A phenylalanine on one of the target's helices sat in the middle of the site, with leucine and isoleucine side chains forming a hydrophobic patch around it. The target was an HTH arsR-type domain-containing protein from unclassified Bacteroidota, and the binder was a helical minibinder of 65 residues. All structures and effects on binding here were a prediction model's presumably sensible guesses, and none was measured.

Target sequence: MKIVFELTGVNKFQNGGLNGELNGELNKGQQKVFKEIILKPGINASLISKKLNIPFSTVDKHIRVLLKLSIIERRGSKKTGGYYAI

Starting binder: SEEELEELEEALRIMLETFSRRELAQAVKAMSPREYSMFVRVYIRMLRRRRAEAAREEGEEEEQQ

The predicted pose of the binder on its target:
């Protein structure tokens, strides 16, 4: 079995979390997004995208998973609100 | 080993319950990738445990379908 493929694999099957995200484990991208929210309570998706150099749509996907798992919440107005770790 | 993991989880749980938000952010910033992954795992388990306890006290809800 080639461990190198596992470590270097840019696999879309893991990106979307087909099997595991709702089991309460986060993939690496989701963990990175959650870390930014812990470090800066109230940060918005745009700033996370810029800081991590990850596309906005990908960050938005990760945030939706975190919200569905209820480990973060959004507060403030729809335009200027941000995310907080619960 | 399994005992070492349980001790680490206990330490992380205590940290989550005693640290201010600022202290938590500083600790997370200093974590290695491995430590952070464990921290996230403990965090989610703690929240799920807390929610399960709250749901039991209220009784079951139809939303659990």
């Amino acid at each position: 079995m080639k461990i190198v493929f596992e470590l270097t694999g840019v696999n879309k099957f893991q990106n979307g979390g087909l099997n595991g995200e709702l089991n309460g484990e986060l993939n690496k991208g989701q963990q990175k997004v959650f870390k930014e929210i812990i470090l800066k309570p109230g940060i918005n998706a745009s700033l996370i995208s810029k800081k991590l150099n990850i596309p906005f749509s990908t960050v938005d996907k990760h945030i939706r998973v975190l919200l569905k798992l209820s480990i973060i919440e959004r507060r403030g107005s729809k335009k200027t609100g941000g995310y907080y770790a619960i | 080993s399994e005992e070492e993991l349980e001790e680490l989880e206990e330490a992380l749980r205590i940290m989550l319950e005693t640290f201010s938000r600022r202290e938590l952010a500083q600790a997370v910033k200093a974590m290695s990738p491995r430590e952070y992954s464990m921290f996230v795992r403990v965090y989610i388990r703690m929240l799920r445990r807390r929610r399960a306890e709250a749901a039991r006290e209220e009784g079951e809800e139809e939303e659990q379908q």

That phenylalanine, target F34, lay against V40 and Y43 of the binder's third helix. Along the same helix, Y36 held target Q31 and K35, F39 met target I38, I44 and L47 leaned on target I71, and R51 reached target L69 and S70. From the second helix, A25 touched target L39, V28 touched target K35 and I38, and R21 hydrogen-bonded to the backbone of target A85. Each mutant was made from the best design so far and compared with it.

The first mutant, A25L in the second helix, was expected to hurt binding. Alanine had touched only target L39, whereas leucine also reached target I38. The binder shifted, bringing its V28 onto target L39 but taking its F39 off target I38. The extra bulk may have disturbed the neighbouring packing, and alanine stayed.

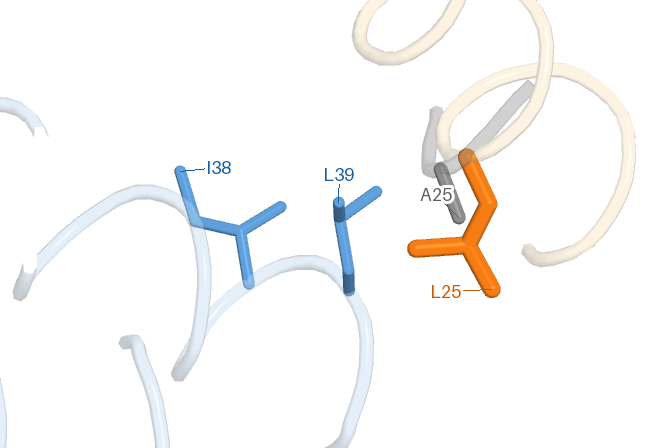
A25L beside target I38 and L39, with the old side chain in gray, the new one in orange and target residues in blue. Dashes in these pictures mark polar contacts in a single prediction; the description keeps to bonds found in a majority of the models.

With F39M and R51F, both in the third helix, computed binding went down sharply. F39 had rested on target I38, and R51 had hydrogen-bonded to the backbone of target L69 and S70. The mutant could not be placed reliably. A phenylalanine side chain cannot donate those bonds, although either change could have been responsible.

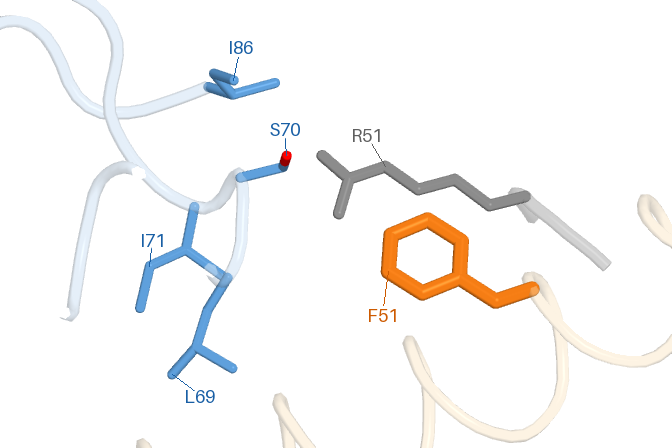
R51F with target L69, S70, I71 and I86.

R48Q, on the same helix, was predicted to be neutral and was not kept. Arginine had only grazed target N23, G24 and L69, and glutamine grazed L69 alone. A shift brought binder M31 against target F5. Position 48 seemed to lie at the rim, with little to lose.

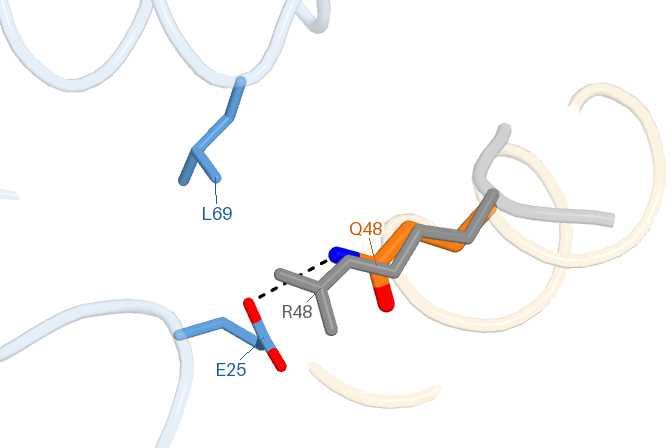
R48Q near target E25 and L69.

I44R, a turn earlier, was expected to help, and this mutant became the best design so far. Arginine kept isoleucine's packing against target L26 and I71 and added a hydrogen bond to the backbone of target G24. Its hydrocarbon stem probably stood in for isoleucine while its polar tip reached the loop beside the hydrophobic patch.

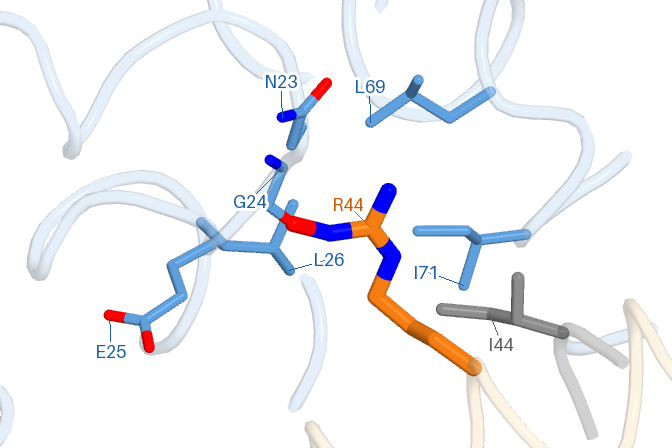
I44R among target N23, G24, E25, L26, L69 and I71.

F39R was predicted to be strongly deleterious. The ring had lain against target I38, and with arginine there the model found no dependable arrangement of the complex. Unlike position 44, this spot may have offered the charged tip only a hydrophobic neighbour and no polar partner.

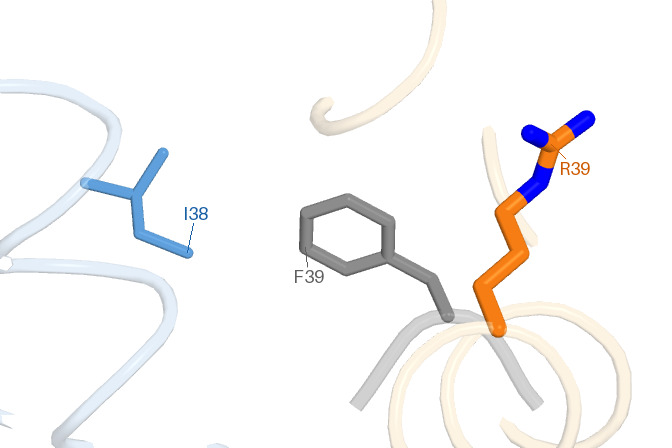
F39R next to target I38.

Combining E4V, Y36L and R51L sent computed binding far down. E4, in the first helix, had no lasting target contact, but Y36 had hydrogen-bonded to the backbone of target Q31 and K35, and R51 to that of target S70. Leucine side chains can form none of these bonds, which may explain why the binder's position became uncertain. No single change could be blamed.

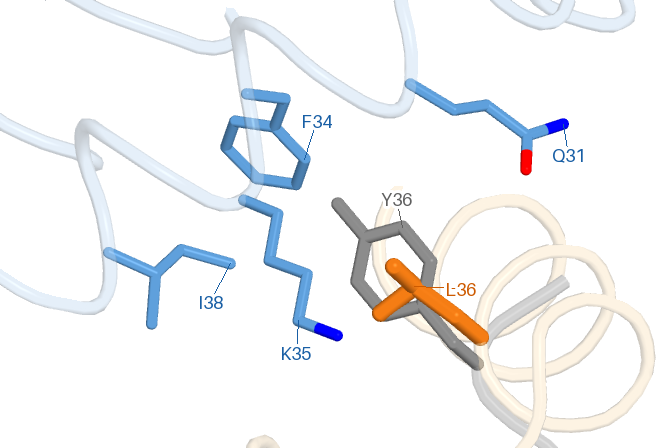
Y36L with target Q31, F34, K35 and I38.

The pair E4L and R50E was expected to hurt badly. Neither E4 nor R50, in the third helix, had touched the target consistently, yet the mutant had no convincing placement. The contacts did not explain this result.

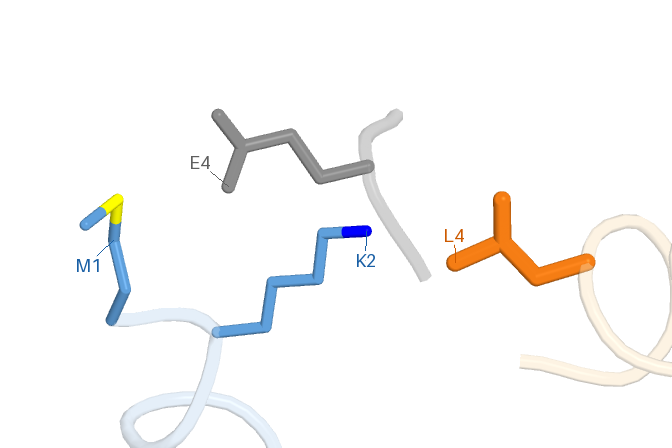
E4L near target M1 and K2.

A25Y with V28W was predicted to be highly deleterious. These small second-helix residues had fitted closely against the target, A25 on L39 and V28 on K35, I38 and L39. With aromatic rings in their place, no trustworthy complex emerged. Crowding was a plausible cause, in keeping with A25L, though the two changes were not separated.

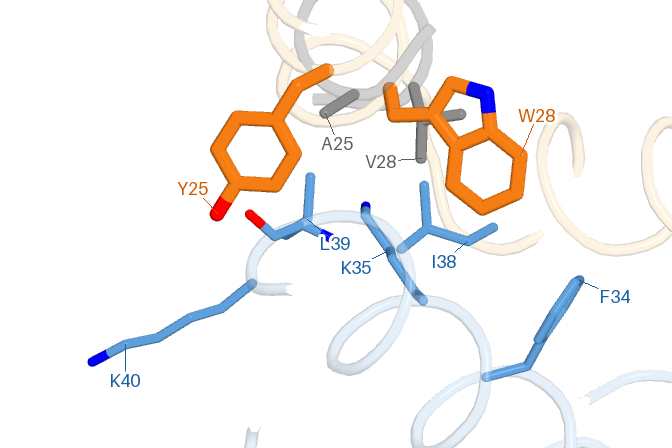
V28W and A25Y facing target F34, K35, I38, L39 and K40.

Computed binding fell steeply with E4Q and V40A, and the binder's location was left unresolved. E4 had no regular partner, while V40 had sat against target L26 and F34. Shortening valine to alanine may have opened a gap in the middle of the hydrophobic patch, but a part for E4Q could not be excluded.

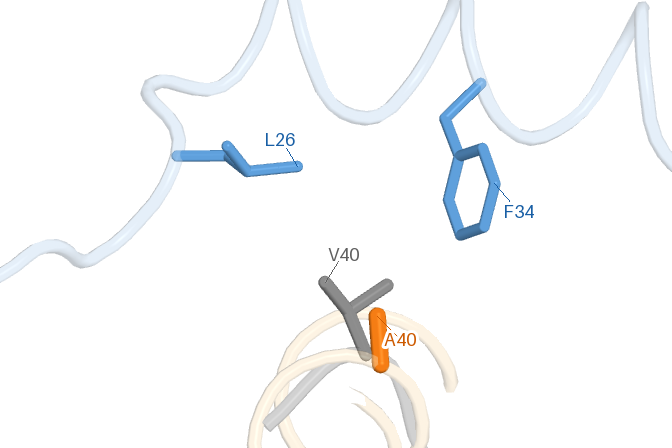
V40A beside target L26 and F34.

R34S, early in the third helix, lowered computed binding. Neither arginine nor serine held a steady target contact in this comparison. The binder nevertheless moved, and its R21 and R44 lost their hydrogen bonds to the backbone of target I86 and G24, respectively. The cost therefore appeared to be indirect, and R34 was retained.

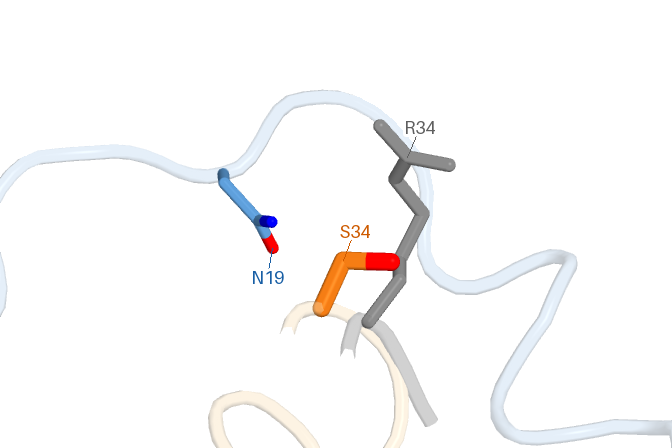
R34S near target N19.

E35Q and M38I together were predicted to be beneficial, and both were carried forward alongside I44R. Neither third-helix position engaged the target consistently before or after the change, so the contacts gave no explanation. Removing a negative charge or adjusting the binder's own packing might have mattered.

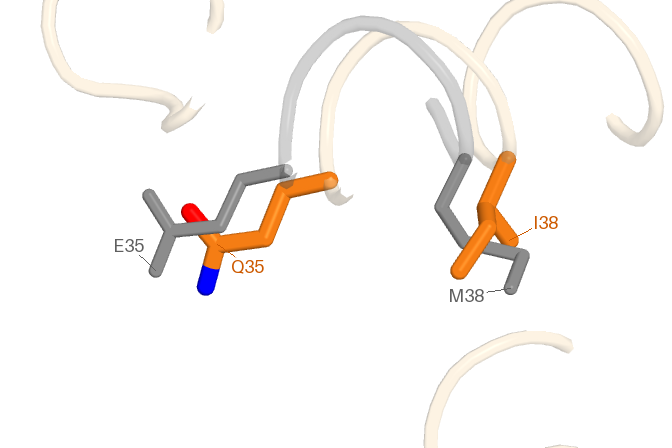
E35Q and M38I on the binder, with no target residue close enough to be drawn.

With L5R and E7R in the first helix and A27V in the second, computed binding went up, making this the best design so far. Positions 5 and 7 had no stable target contact in either form. Valine brushed target L7, where alanine had had no steady partner, and binder A25 gained packing against target I38. A snugger second helix or the more positive charge could have contributed, but the credit belonged to the set.

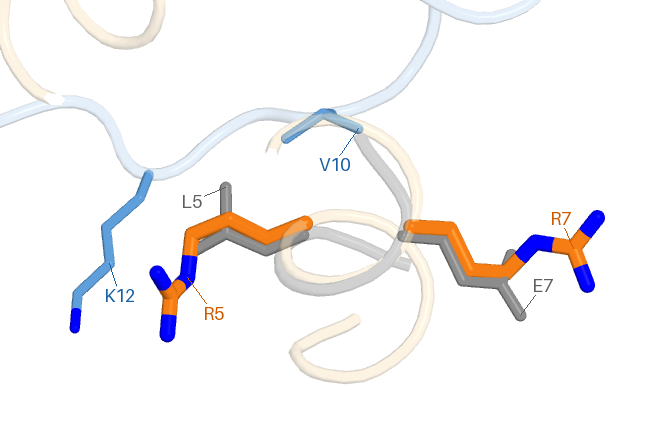
L5R and E7R near target V10 and K12.

K29A, in the second helix, was expected to hurt severely. Lysine had lain against target L39, and the alanine mutant could not be positioned with confidence. Lysine has a long hydrocarbon stem beneath its charge, which probably supplied packing that a methyl group could not.

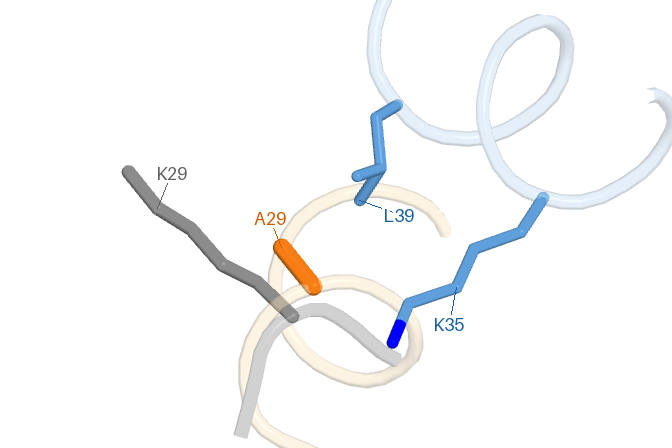
K29A with target K35 and L39.

At the next position, A30R left computed binding about the same and was not adopted. Alanine had touched target V4, whereas arginine found no lasting partner and the binder shifted. That small contact was apparently dispensable.

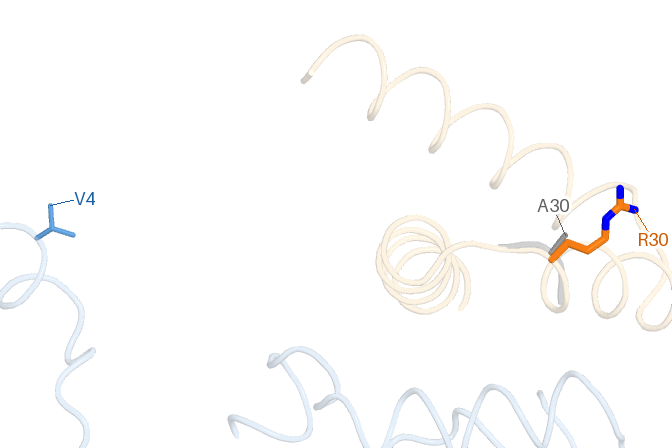
A30R beside target V4.

For R50L the prediction was strongly deleterious. R50 had shown no persistent target contact, yet without it the complex was poorly defined, so the contacts again offered no answer. Taken with the mutant containing R50E, this suggested a role for the arginine in overall charge or in the binder's own structure.

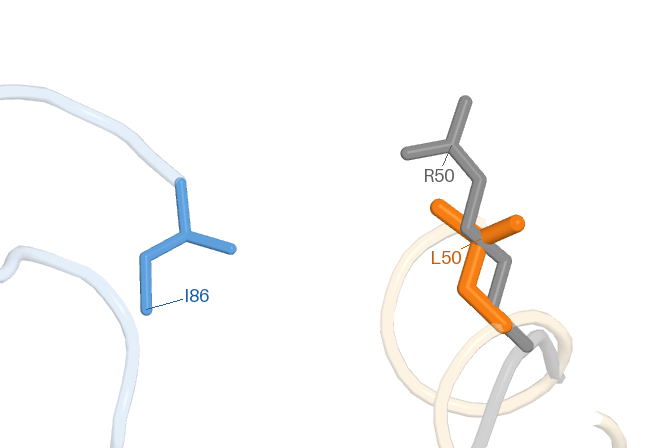
R50L near target I86.

The mutant carrying L12F, A30R and Y36F was predicted to be neutral and was set aside. Binder positions 12 and 30 let go of target L7 and V4. Lacking tyrosine's hydroxyl, F36 lost the backbone hydrogen bonds to target Q31 and K35, but still packed there and spread onto target F34 and I38. As the binder shifted, its R21 bonded to the backbone of target A85 and its M31 backbone to target K35, while A25 left target I38 and R44 left target L26. Gains and losses may have cancelled.

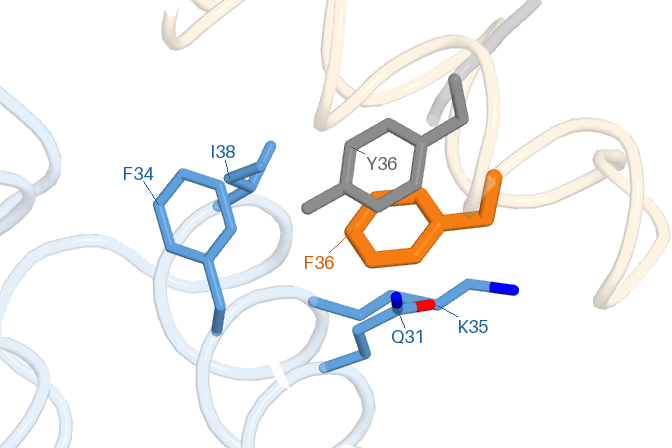
Y36F among target Q31, F34, K35 and I38.

R5E, Y43F and R51L brought a large drop in computed binding, with no credible placement of the binder. R5 had had no steady partner, Y43 had leaned on target F34, and R51 had packed against target S70 and bonded to its backbone. Every mutant that replaced R51 fared badly, which hinted that it mattered, but each carried other changes too.

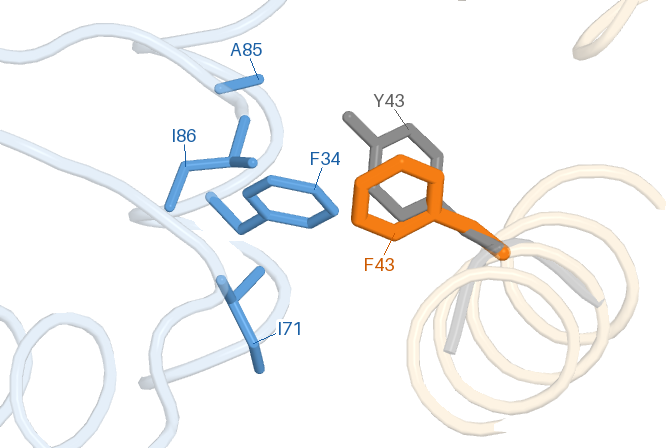
Y43F with target F34, I71, A85 and I86.

M15W plus Y36W was expected to hurt greatly. M15, in the first helix, had rested on target I3, and Y36 had packed and hydrogen-bonded at target Q31 and K35. The new complex was too uncertain to read. Tryptophan may have been too bulky at either position, and it lacks tyrosine's hydroxyl.

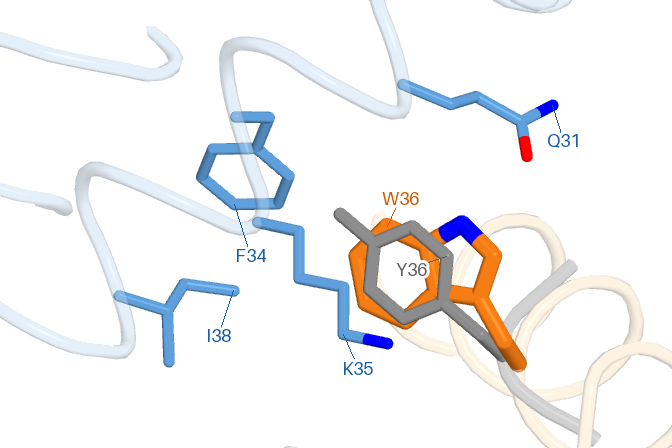
Y36W facing target Q31, F34, K35 and I38.

When Y36F was paired with L47M, computed binding went far down. F36 again traded hydrogen bonds for broader packing. L47 had touched target I71 and I86, but methionine kept only I86. The binder shifted, its M31 backbone bonding to target K35, its R44 trading target L26 for L69, and its A25 leaving target I38. Because Y36F had also appeared in a neutral mutant, suspicion fell on L47M or on the combination, though neither change was tested alone.

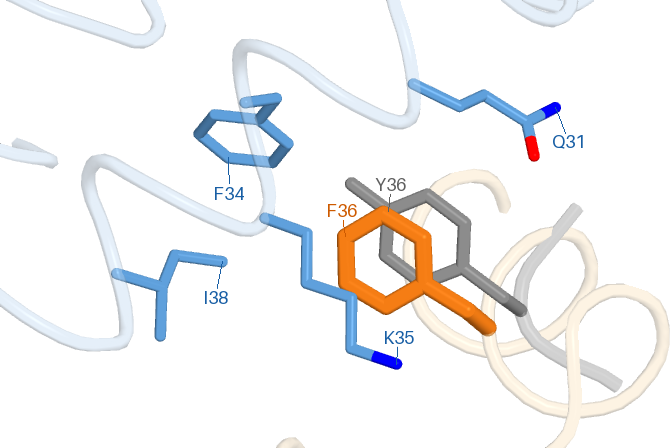
Y36F beside target Q31, F34, K35 and I38.

The best design overall carried L5R, E7R, A27V, E35Q, M38I and I44R. It was predicted to bind far better than the starting design, with a confidently modelled interface.

Final binder: SEEERERLEEALRIMLETFSRRELAQVVKAMSPRQYSIFVRVYRRMLRRRRAEAAREEGEEEEQQ

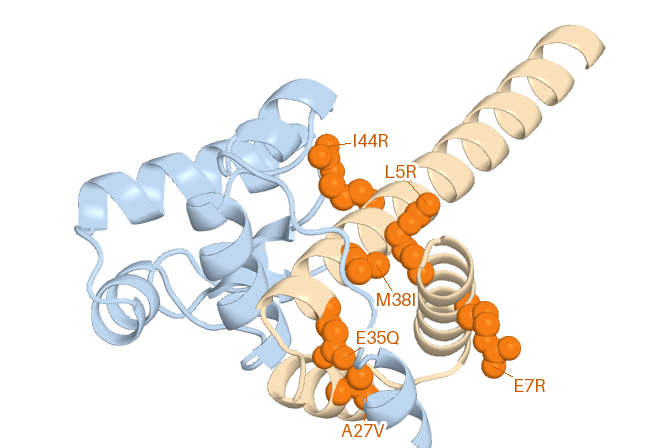
The whole final complex, with the target in pale blue, the binder in pale orange and the side chains that differ from the start as orange spheres.

The predictions favored a third helix that combined hydrophobic packing with hydrogen bonds to the target's backbone. In the final model, binder V40, Y43 and L47 covered target L26, F34, I71 and I86, flanked by Y36 bonding to target Q31 and K35 and R51 bonding to target S70. Arginine at 44 was the only gain traced to a single change: it preserved the packing, reached the backbone of target G24 and, in the final model, joined binder R41 in forming salt bridges with target E25. In that model binder Q35 also bonded to the backbone of target L7, binder R34 lay on target F13, and the first helix added hydrophobic contacts with target I3, L7 and V10.

Against target K35, I38 and L39, the predictions favored small side chains at binder positions 25 and 28 and the long lysine at 29. They also favored keeping binder F39, R34 and R50, even where contacts did not show why. The changes to avoid were added bulk at 25, truncation at 29 and arginine at 39, and, on the weaker evidence of combined changes, tryptophan at 15, 28 or 36, leucine at 36, alanine at 40, methionine at 47 and a hydrophobic replacement for R51.